# An antibody Fv against a DUF493 protein

The surface covered by this antibody Fv ran across the helices, strands and loops of a DUF493 domain-containing protein from Cytophagales. It included aromatic side chains on the helices, a largely nonpolar C-terminal tail, and a polar loop between strands.

Target sequence: MKEKFNEAAFKERLEAQTSFPTLYPFKFIVPKKSLAELKALFPNRQLVFKDSSKGNYTSVSFQLMVPNSERILEVYRKAATVEGLIAL

Starting Fv: VH: EVQLQQSGPGLVKPSQTLSLTCAISGDSSSGDVQLWNWIRQSPSRGLEWLGRTNLRPYIRNDYAVSVKSRITINPDTSKNQFSLQLNSVTPEDTAVYYCARRAIKLDEDSFFFILDVWGQGTMVTVSS VL: QAVVTQPASVSGSPGQSITISCTGTSSDSGILDDISWYQQHPGKAPKLIIYEVSNRASGISYRFSGSKSGNTASLTISGLQAEDEANYYCSSYFFTPSFGGGTKVTVL

The two are predicted to dock like this:
């Protein structure tokens, strides 16, 4: 794996700006071809969808009450398995 | 407002690695959605998108097919920067390299992408 | 492979209007739905002037306008001025960002 992300720095920044527990807004953008894969990862969530102006991408939003920053990272890790996903 | 400042050497020998850094400063505003890009420009190929990073944990970078085997973009959230590494360079990689922000604008019914903030550019010459 | 094409050059006299075309290279109807235009003066980074076909970026003169018809997007510069002499690029975000070859505008 060539890319490295400083997870600790992201977590530190998040924790400095947020009091837990919190209702965290997750928003992802995926190519249309990847939408089904993303839906399958969050089957019990009320997902909100919005298409890009070109129709080639869909945004997917939901909120989750999270007890700590680690729960947020778990959601990002799960979402990252989806091809072409952008996290907002 | 967001500003991008580039750094890195302007001369690289063939077969070596080109390495550039883009530092992000200014207030990006809460809720902004941003993609961080590298783009290069040469007389023979014009403007050429190279790749992007999302600056989020675990999220994969996207790279242009033409350079995918040689390129790495590394985010560094502790320094609010991202870097470009291009391996095994040849004189064909000589270009002005730009970093740029692609913002994602969310409307009530849709969203769209704009590439609105550019770094100052770094001329990189690949020569022996 | 270029997704859009532009003429190599366009010229005009001060005060005139000129138009730069940006033509899709395929029949895909979505290529031109998200066209942006960039102005680049020598030695400078590109500057966004028009996005989503016809929206002017912040601080951009009303002399710049964008449109599309059929398989061609257009940038029009009215009231041509010396400082408009630059290269102009159209860009499509079809799958990945793609740029036209650029058009050199000369003010006579």
């Amino acid at each position: 794996m060539k890319e490295k992300f400083n997870e600790a720095a992201f977590k530190e920044r998040l924790e400095a700006q947020t009091s837990f527990p919190t209702l965290y807004p997750f928003k992802f953008i995926v190519p249309k071809k990847s939408l089904a894969e993303l839906k399958a990862l969050f089957p019990n969530r009320q997902l909100v969808f919005k298409d890009s102006s070109k129709g080639n991408y869909t945004s997917v939003s939901f909120q989750l009450m999270v007890p700590n920053s680690e729960r947020i990272l778990e959601v990002y890790r799960k979402a990252a398995t989806v091809e072409g996903l952008i996290a907002l | 407002e967001v500003q991008l400042q580039q750094s890195g050497p302007g001369l690289v020998k063939p077969s070596q690695t080109l390495s550039l850094t883009c530092a992000i400063s200014g207030d990006s505003s809460s809720g902004d959605v941003q993609l961080w890009n590298w783009i290069r420009q040469s007389p023979s190929r014009g403007l050429e998108w190279l790749g992007r990073t999302n600056l989020r944990p675990y999220i994969r970078n996207d790279y242009a097919v033409s350079v995918k085997s040689r390129i790495t973009i590394n985010p560094d959230t502790s320094k609010n920067q991202f870097s470009l590494q291009l391996n095994s360079v040849t004189p064909e990689d000589t270009a002005v390299y730009y970093c740029a922000r692609r913002a994602i604008k969310l409307d009530e019914d849709s969203f769209f992408f704009i590439l609105d903030v550019w770094g100052q550019g770094t001329m990189v010459t690949v020569s022996s | 492979q270029a997704v859009v094409t532009q003429p190599a050059s366009v010229s005009g006299s001060p005060g005139q209007s000129i138009t730069i075309s940006c033509t899709g290279t395929s029949s895909d109807s979505g290529i031109l739905d998200d066209i942006s235009w960039y102005q680049q003066h020598p030695g400078k980074a590109p500057k966004l002037i028009i996005y989503e076909v016809s929206n002017r970026a912040s601080g951009i003169s009303y002399r710049f306008s964008g449109s599309k018809s059929g398989n061609t997007a257009s940038l029009t510069i009215s009231g041509l001025q010396a400082e408009d002499e630059a290269n102009y690029y159209c860009s499509s975000y079809f799958f990945t960002p793609s740029f036209g070859g650029g058009t050199k505008v000369t003010v006579l």

Every structure and binding outcome described here was predicted by computer, and none was measured. Numbering is sequential along each chain and follows no antibody scheme. Binder residues are marked heavy or light, and unmarked residues belong to the target.

In the starting design, which served as the first lead, CDR-H2 lay against the helices and the tail. CDR-H3 covered the strands around I29 and S59, and the light chain met the stretch from S53 to Y57.

## Step 1. Heavy P57F/light Y93W

Under heavy P57F/light Y93W, predicted affinity held about steady, and the starting design was kept. The CDR-H2 proline had nestled among F5, F10, L73 and Y76, whereas phenylalanine only grazed F10 and A87 in a shifted pose. The backbone hydrogen bond of light 93 moved from K54 to Y57. New contacts with A80, N56 and E83 may have offset the losses.

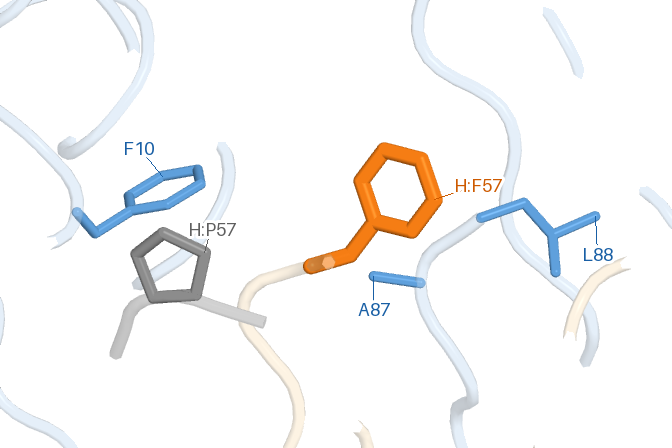
Heavy P57F near F10, A87 and L88, with the old binder laid onto the new pose (old side chain gray, new orange, target residues blue). The close-ups each come from a single predicted structure, whose polar contacts are dashed; the text goes by what most predictions agree on, which may be fewer bonds.

## Step 2. Heavy N54K/heavy Y58F/light F94I

Against the target, the heavy N54K/heavy Y58F/light F94I variant was predicted to perform worse than the current lead. Hydrogen bonds had joined heavy N54 to the A87 backbone, heavy Y58 to E7 and R77, and the light F94 backbone to N56. The variant could not be placed reliably, leaving the cause unknown.

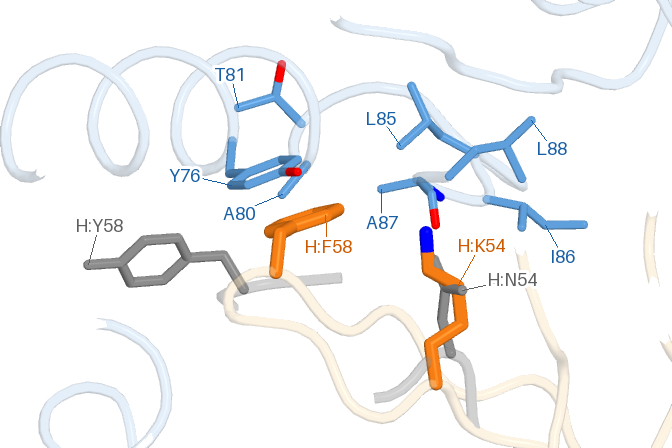
Heavy Y58F and N54K laid onto the earlier pose, near Y76, I86 and A87.

## Step 3. Heavy L106Y/light D33N/light F95Y

The heavy L106Y/light D33N/light F95Y change greatly helped predicted binding, and this variant became the current lead. In CDR-H3, leucine had touched only K27, while tyrosine also reached K50 and L88 and hydrogen-bonded to S59. In CDR-L1, aspartate had merely brushed K54, while asparagine rested against it and hydrogen-bonded to its backbone and to N56. In CDR-L3, light Y95 kept the backbone bond to Y57 and added packing against P31, K33 and Y57. Each site gained contacts, so this step alone could not apportion credit.

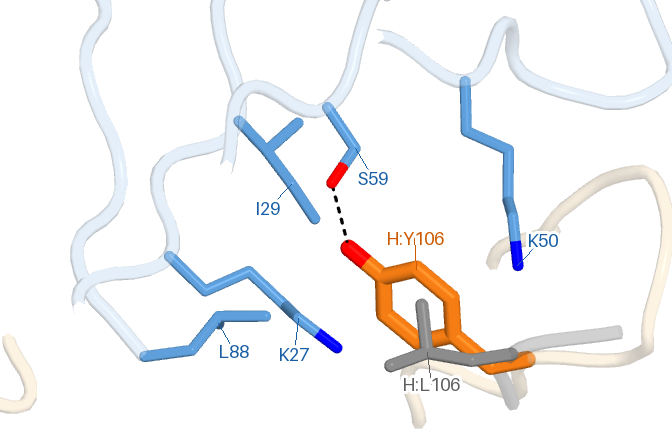
Heavy L106Y among K27, K50, S59 and L88.

## Step 4. Light N33D

Under light N33D, predicted affinity fell sharply, so asparagine stayed. The restored aspartate still touched K54 but lost the hydrogen bonds to its backbone and to N56. These side chains are nearly the same size, but the amide can donate hydrogen bonds and the carboxylate cannot, which suggested that this loop needed a donor.

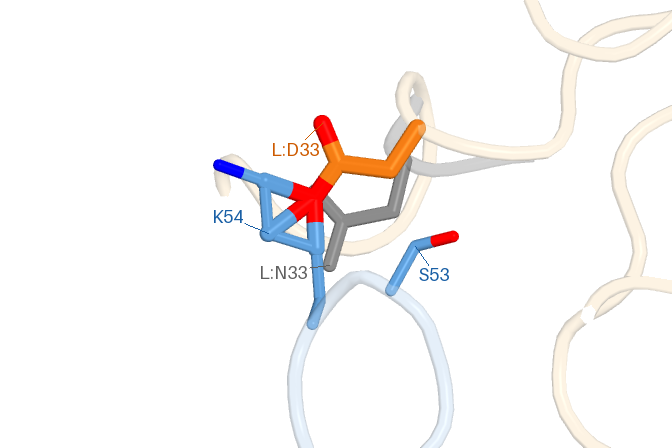
Light N33D beside S53 and K54, with the old binder laid onto the new pose.

## Step 5. Heavy D32T/N54Y/F113L

The heavy D32T/N54Y/F113L variant performed far worse than the current lead in the predictions. Heavy D32 had made no lasting contact and heavy N54 had only skimmed F5, but heavy F113 had lain against I29, Y57 and I86. Losing that ring or adding bulk in CDR-H2 could have been costly, though no dependable pose emerged to show it.

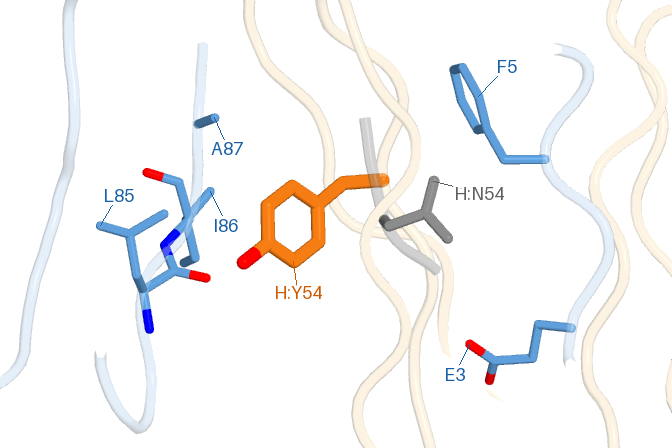
Heavy N54Y laid onto the earlier pose, near F5, I86 and A87.

## Step 6. Heavy N54W/P57D/I59M

The heavy N54W/P57D/I59M change badly hurt modelled binding and was dropped. Tryptophan reached I86, and methionine exchanged A80 and L85 for I86 while keeping A87. Aspartate gave up proline's packing against F5, F10 and L73 for a salt bridge to R13 and a backbone bond to N6. Heavy R56 also lost its hold on F10. The polar gains apparently did not repay CDR-H2 for its lost nonpolar contacts.

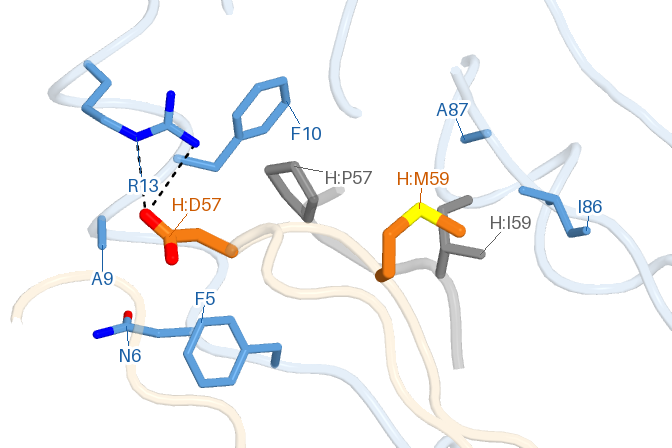
Heavy P57D and I59M near F10, R13 and A87, with the old binder laid onto the new pose.

## Step 7. Heavy I59N/heavy F113Y/light F94N

Under heavy I59N/heavy F113Y/light F94N, computed affinity dropped steeply, and the current lead stood. Heavy I59 had contacted A80, L85 and A87, heavy F113 had covered I29, Y57 and I86, and light F94 had leaned on N56. Each mutation added polarity, perhaps unwelcome at these mostly nonpolar sites, but without a trustworthy pose this remained conjecture.

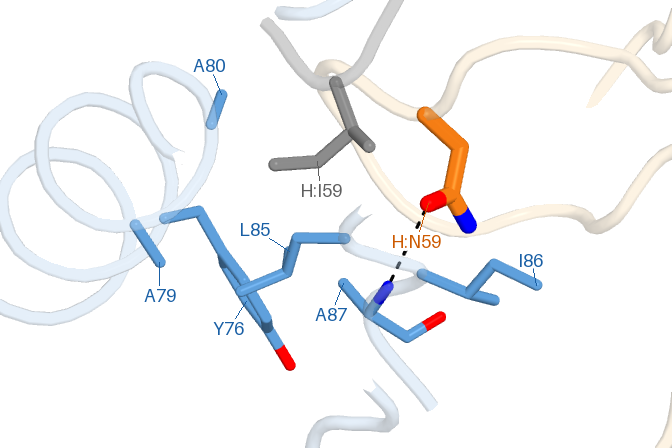
Heavy I59N near A80, L85 and A87.

## Step 8. Heavy Y106L/F111Y

Against the target, the heavy Y106L/F111Y variant was predicted to fare far worse than the current lead. It removed the tyrosine bonded to S59 and added a hydroxyl to heavy F111, which had fitted among I29, K50 to S52 and Y57 to S59. Crowding in that pocket was plausible, but the pose was uncertain and neither mutation was isolated.

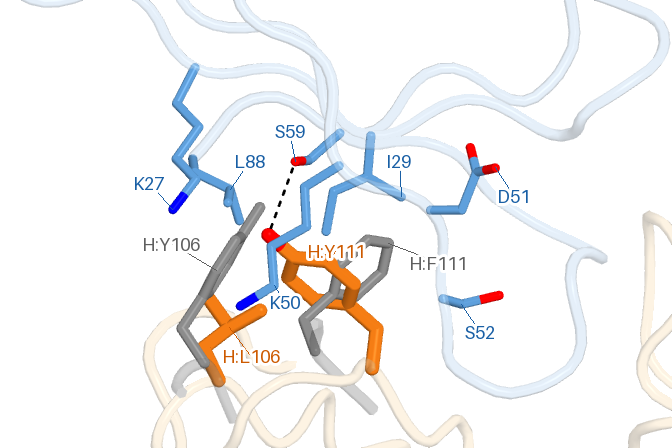
Heavy F111Y and Y106L near K27, I29, K50 and S59.

## Step 9. Heavy L55F/S110D

The heavy L55F/S110D change strongly weakened predicted binding and was discarded. Leucine had rested on the terminal L88, whereas phenylalanine only glanced off F5 and F10. Aspartate kept serine's contact with S53, and light Y95 lost K33. Either the lost tail contact or a negative charge near D51 might have been responsible.

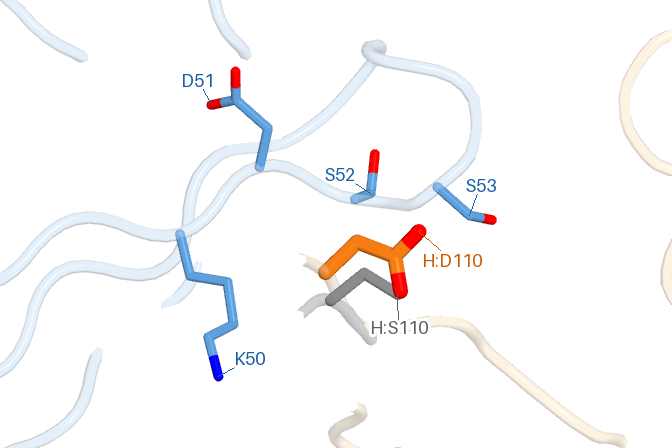
Heavy S110D beside K50, D51, S52 and S53.

## Step 10. Heavy R52F/S110Y

Under heavy R52F/S110Y, expected affinity fell far below that of the current lead. Arginine had lain against I86, but phenylalanine found no stable partner. Tyrosine touched S52 as well as S53. The pose shifted, and heavy L35 and heavy R56 lost contacts with the tail and helices, which probably outweighed the gains around the strands.

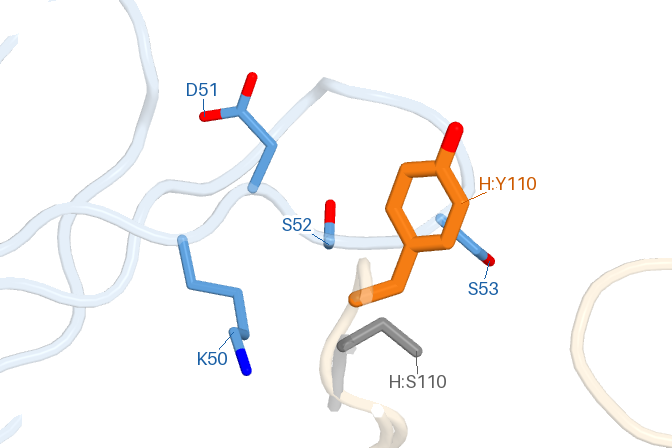
Heavy S110Y alongside K50, D51, S52 and S53.

## Step 11. Light N33Q

The light N33Q variant was computed to perform far worse than the current lead. Glutamine still touched K54 but made none of asparagine's hydrogen bonds, and the backbone bond from light G30 to N56 also disappeared. Glutamine carries the same amide one methylene farther out, so together with step 4 this implied that reach mattered as well as donor chemistry.

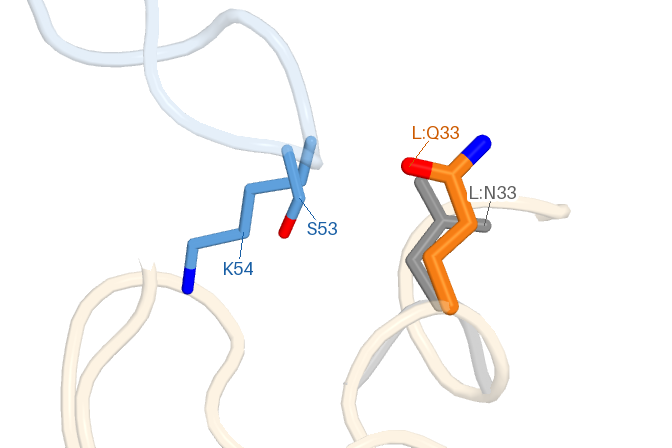
Light N33Q beside S53 and K54, with the old binder laid onto the new pose.

## Step 12. Heavy F111L/light E52F/light F94L

The heavy F111L/light E52F/light F94L change severely hurt predicted binding and was not kept. Heavy L111 retained only I29 and Y57 from the ring's broad footprint and lost the backbone bond to S53. Light F52 stayed on K54 but lacked glutamate's hydrogen bond to S53, while light L94 still met N56. An underfilled pocket and a looser hold on S53 were both likely contributors.

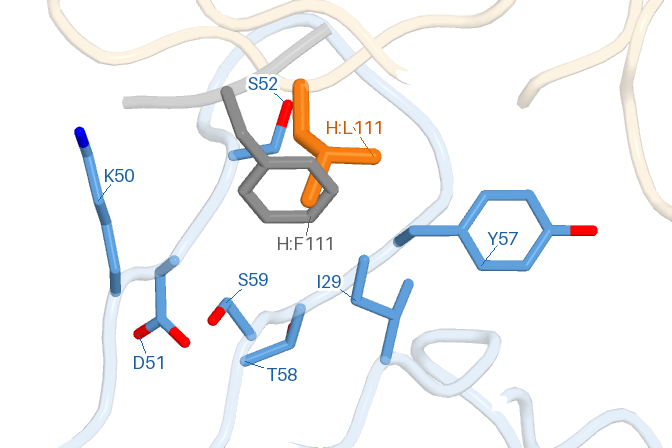
Heavy F111L among I29, K50, S52, Y57 and S59.

## Step 13. Heavy Y106E/light D34V

Under heavy Y106E/light D34V, predicted affinity went down, leaving the current lead in place. Glutamate formed salt bridges with K27 and K50 but surrendered tyrosine's contacts with S59 and L88. Valine touched K54, as aspartate had. Surface salt bridges often gain little once the cost of shedding water is paid, although the light-chain mutation may have shared responsibility.

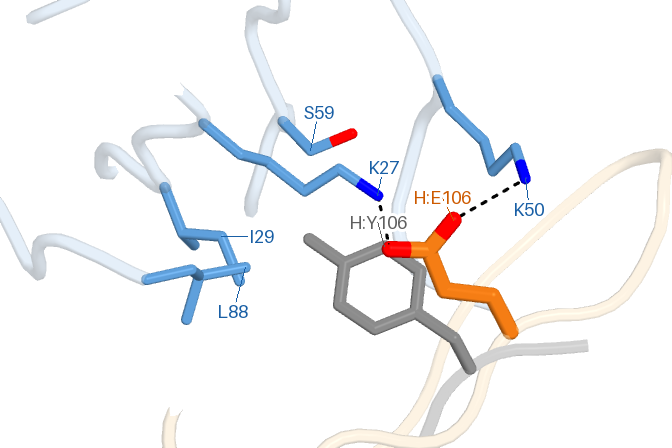
Heavy Y106E among K27, K50, S59 and L88.

## Step 14. Heavy L55V

Against the target, the heavy L55V variant was predicted to do far worse than the current lead. Valine no longer reached L88, and its neighbours suffered too: heavy R56 lost packing against F10 and Y76, and heavy P57 against L73. Since phenylalanine had also missed L88 in step 9, leucine's length and shape seemed to matter beyond simple hydrophobicity.

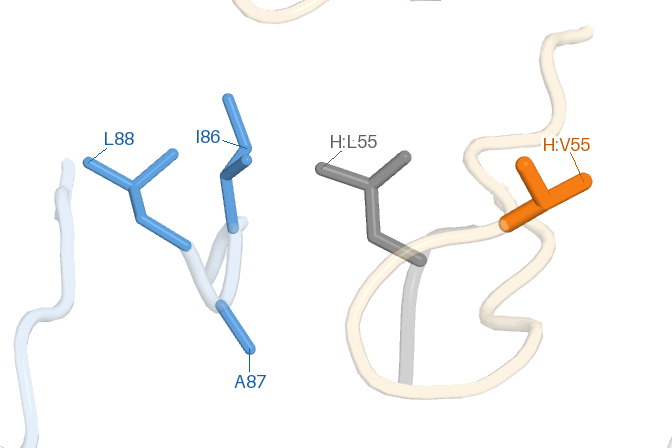
Heavy L55V near I86, A87 and L88.

## Step 15. Heavy S110G/light F94A

The heavy S110G/light F94A change hurt computed binding and was set aside. Serine had rested on S53 and phenylalanine on N56, but their smaller replacements made only faint contact with that region. Heavy Y106 also lost K27 and L88. Reduced packing, or glycine's flexibility within CDR-H3, could have explained the decline.

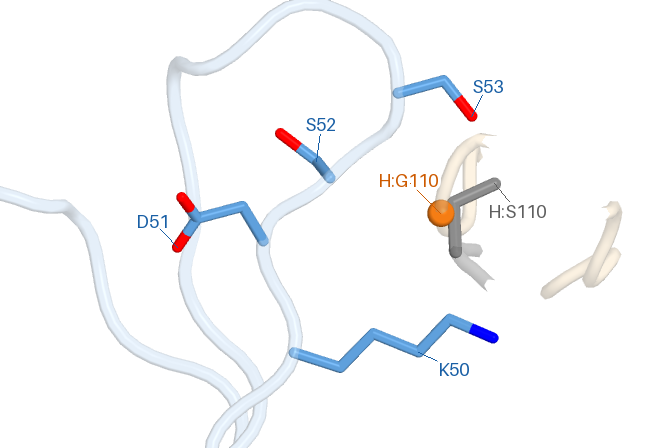
Heavy S110G next to K50, D51, S52 and S53.

## Step 16. Heavy R60I

Under heavy R60I, predicted affinity went up, and the mutation joined the current lead. Arginine had scarcely reached E3, whereas isoleucine settled against A80 and A87, small nonpolar residues that presumably suited an aliphatic partner. Elsewhere in CDR-H2, heavy N54 regained its bond to the A87 backbone, heavy P57 met L88 and heavy Y58 met F10, while heavy R56 released F10 and Y76.

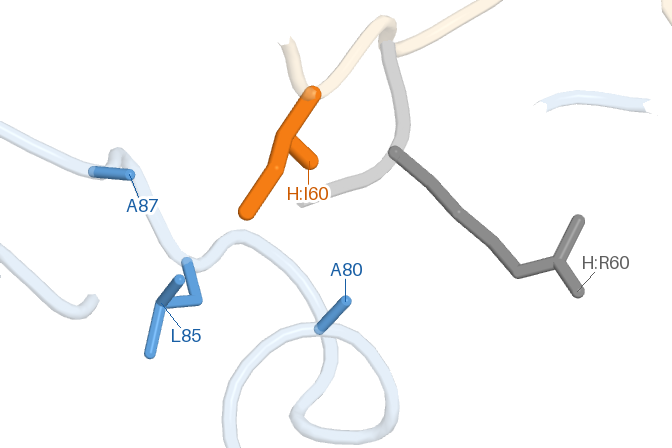
Heavy R60I near A80, L85 and A87, with the old binder laid onto the new pose.

## Step 17. Heavy Y58F/light T96P

The heavy Y58F/light T96P variant was predicted to perform better than the current lead and replaced it. Phenylalanine lost the hydrogen bond to E7 but kept the packing against E7, F10, L73 and Y76, so the hydroxyl appeared dispensable here. Proline lost threonine's slight contact with Y57 but may have stiffened CDR-L3. These direct contacts did not explain the gain, and neither mutation could be credited alone, especially as heavy Y58F had accompanied a decline in step 2.

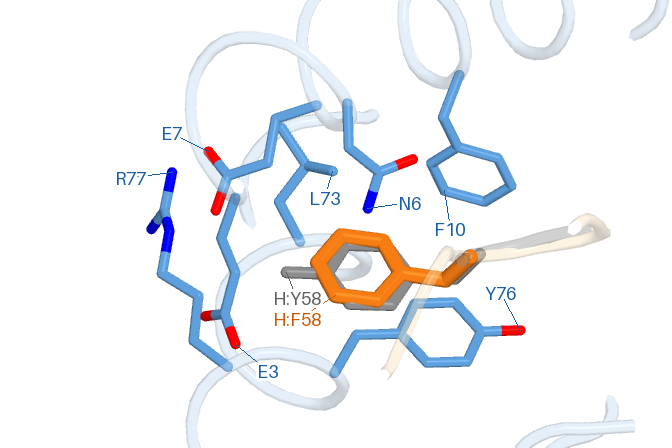
Heavy Y58F among E7, F10, L73 and Y76.

## The final design and the target's preferences

The step 17 design was the best overall and was predicted to bind far better than the start, with a confidently modelled interface. It carried heavy Y58F/R60I/L106Y and light D33N/F95Y/T96P.

Final Fv: VH: EVQLQQSGPGLVKPSQTLSLTCAISGDSSSGDVQLWNWIRQSPSRGLEWLGRTNLRPFIINDYAVSVKSRITINPDTSKNQFSLQLNSVTPEDTAVYYCARRAIKYDEDSFFFILDVWGQGTMVTVSS VL: QAVVTQPASVSGSPGQSITISCTGTSSDSGILNDISWYQQHPGKAPKLIIYEVSNRASGISYRFSGSKSGNTASLTISGLQAEDEANYYCSSYFYPPSFGGGTKVTVL

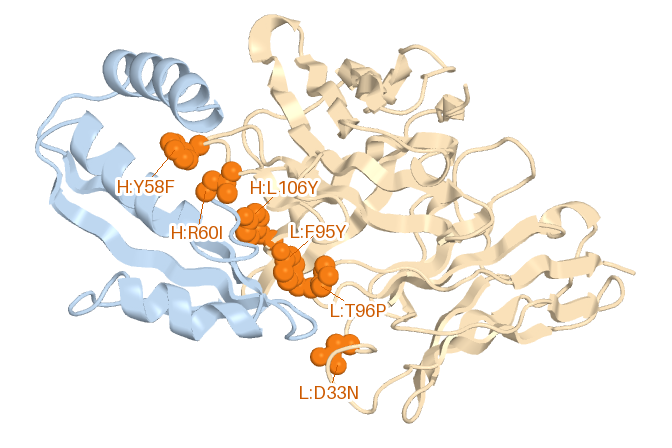
The whole final complex, with the target pale blue, the binder pale orange and side chains that differ from the start as orange spheres.

The clearest preferences came from single mutations. The predictions favored a short amide at light 33 to hydrogen-bond with the K54 backbone and N56, and isoleucine at heavy 60 against A80. They also favored leucine over valine at heavy 55, although its L88 contact did not persist in the final model.

Combined mutations gave less direct support for aromatic side chains: phenylalanine at heavy 111 in the strand pocket, at heavy 113 over Y57 and I86, and at heavy 58 against the helices, with tyrosine at heavy 106 by L88 and at light 95 by P31 and K33. Every variant that replaced heavy S110, beside S53, fared worse.

The predictions disfavored aspartate or glutamine at light 33, along with variants that shrank the CDR-H3 rings, enlarged heavy N54 or traded broad packing for salt bridges. Overall, they favored close nonpolar packing across the helices, strands and tail, joined to precisely placed hydrogen bonds at the polar loop.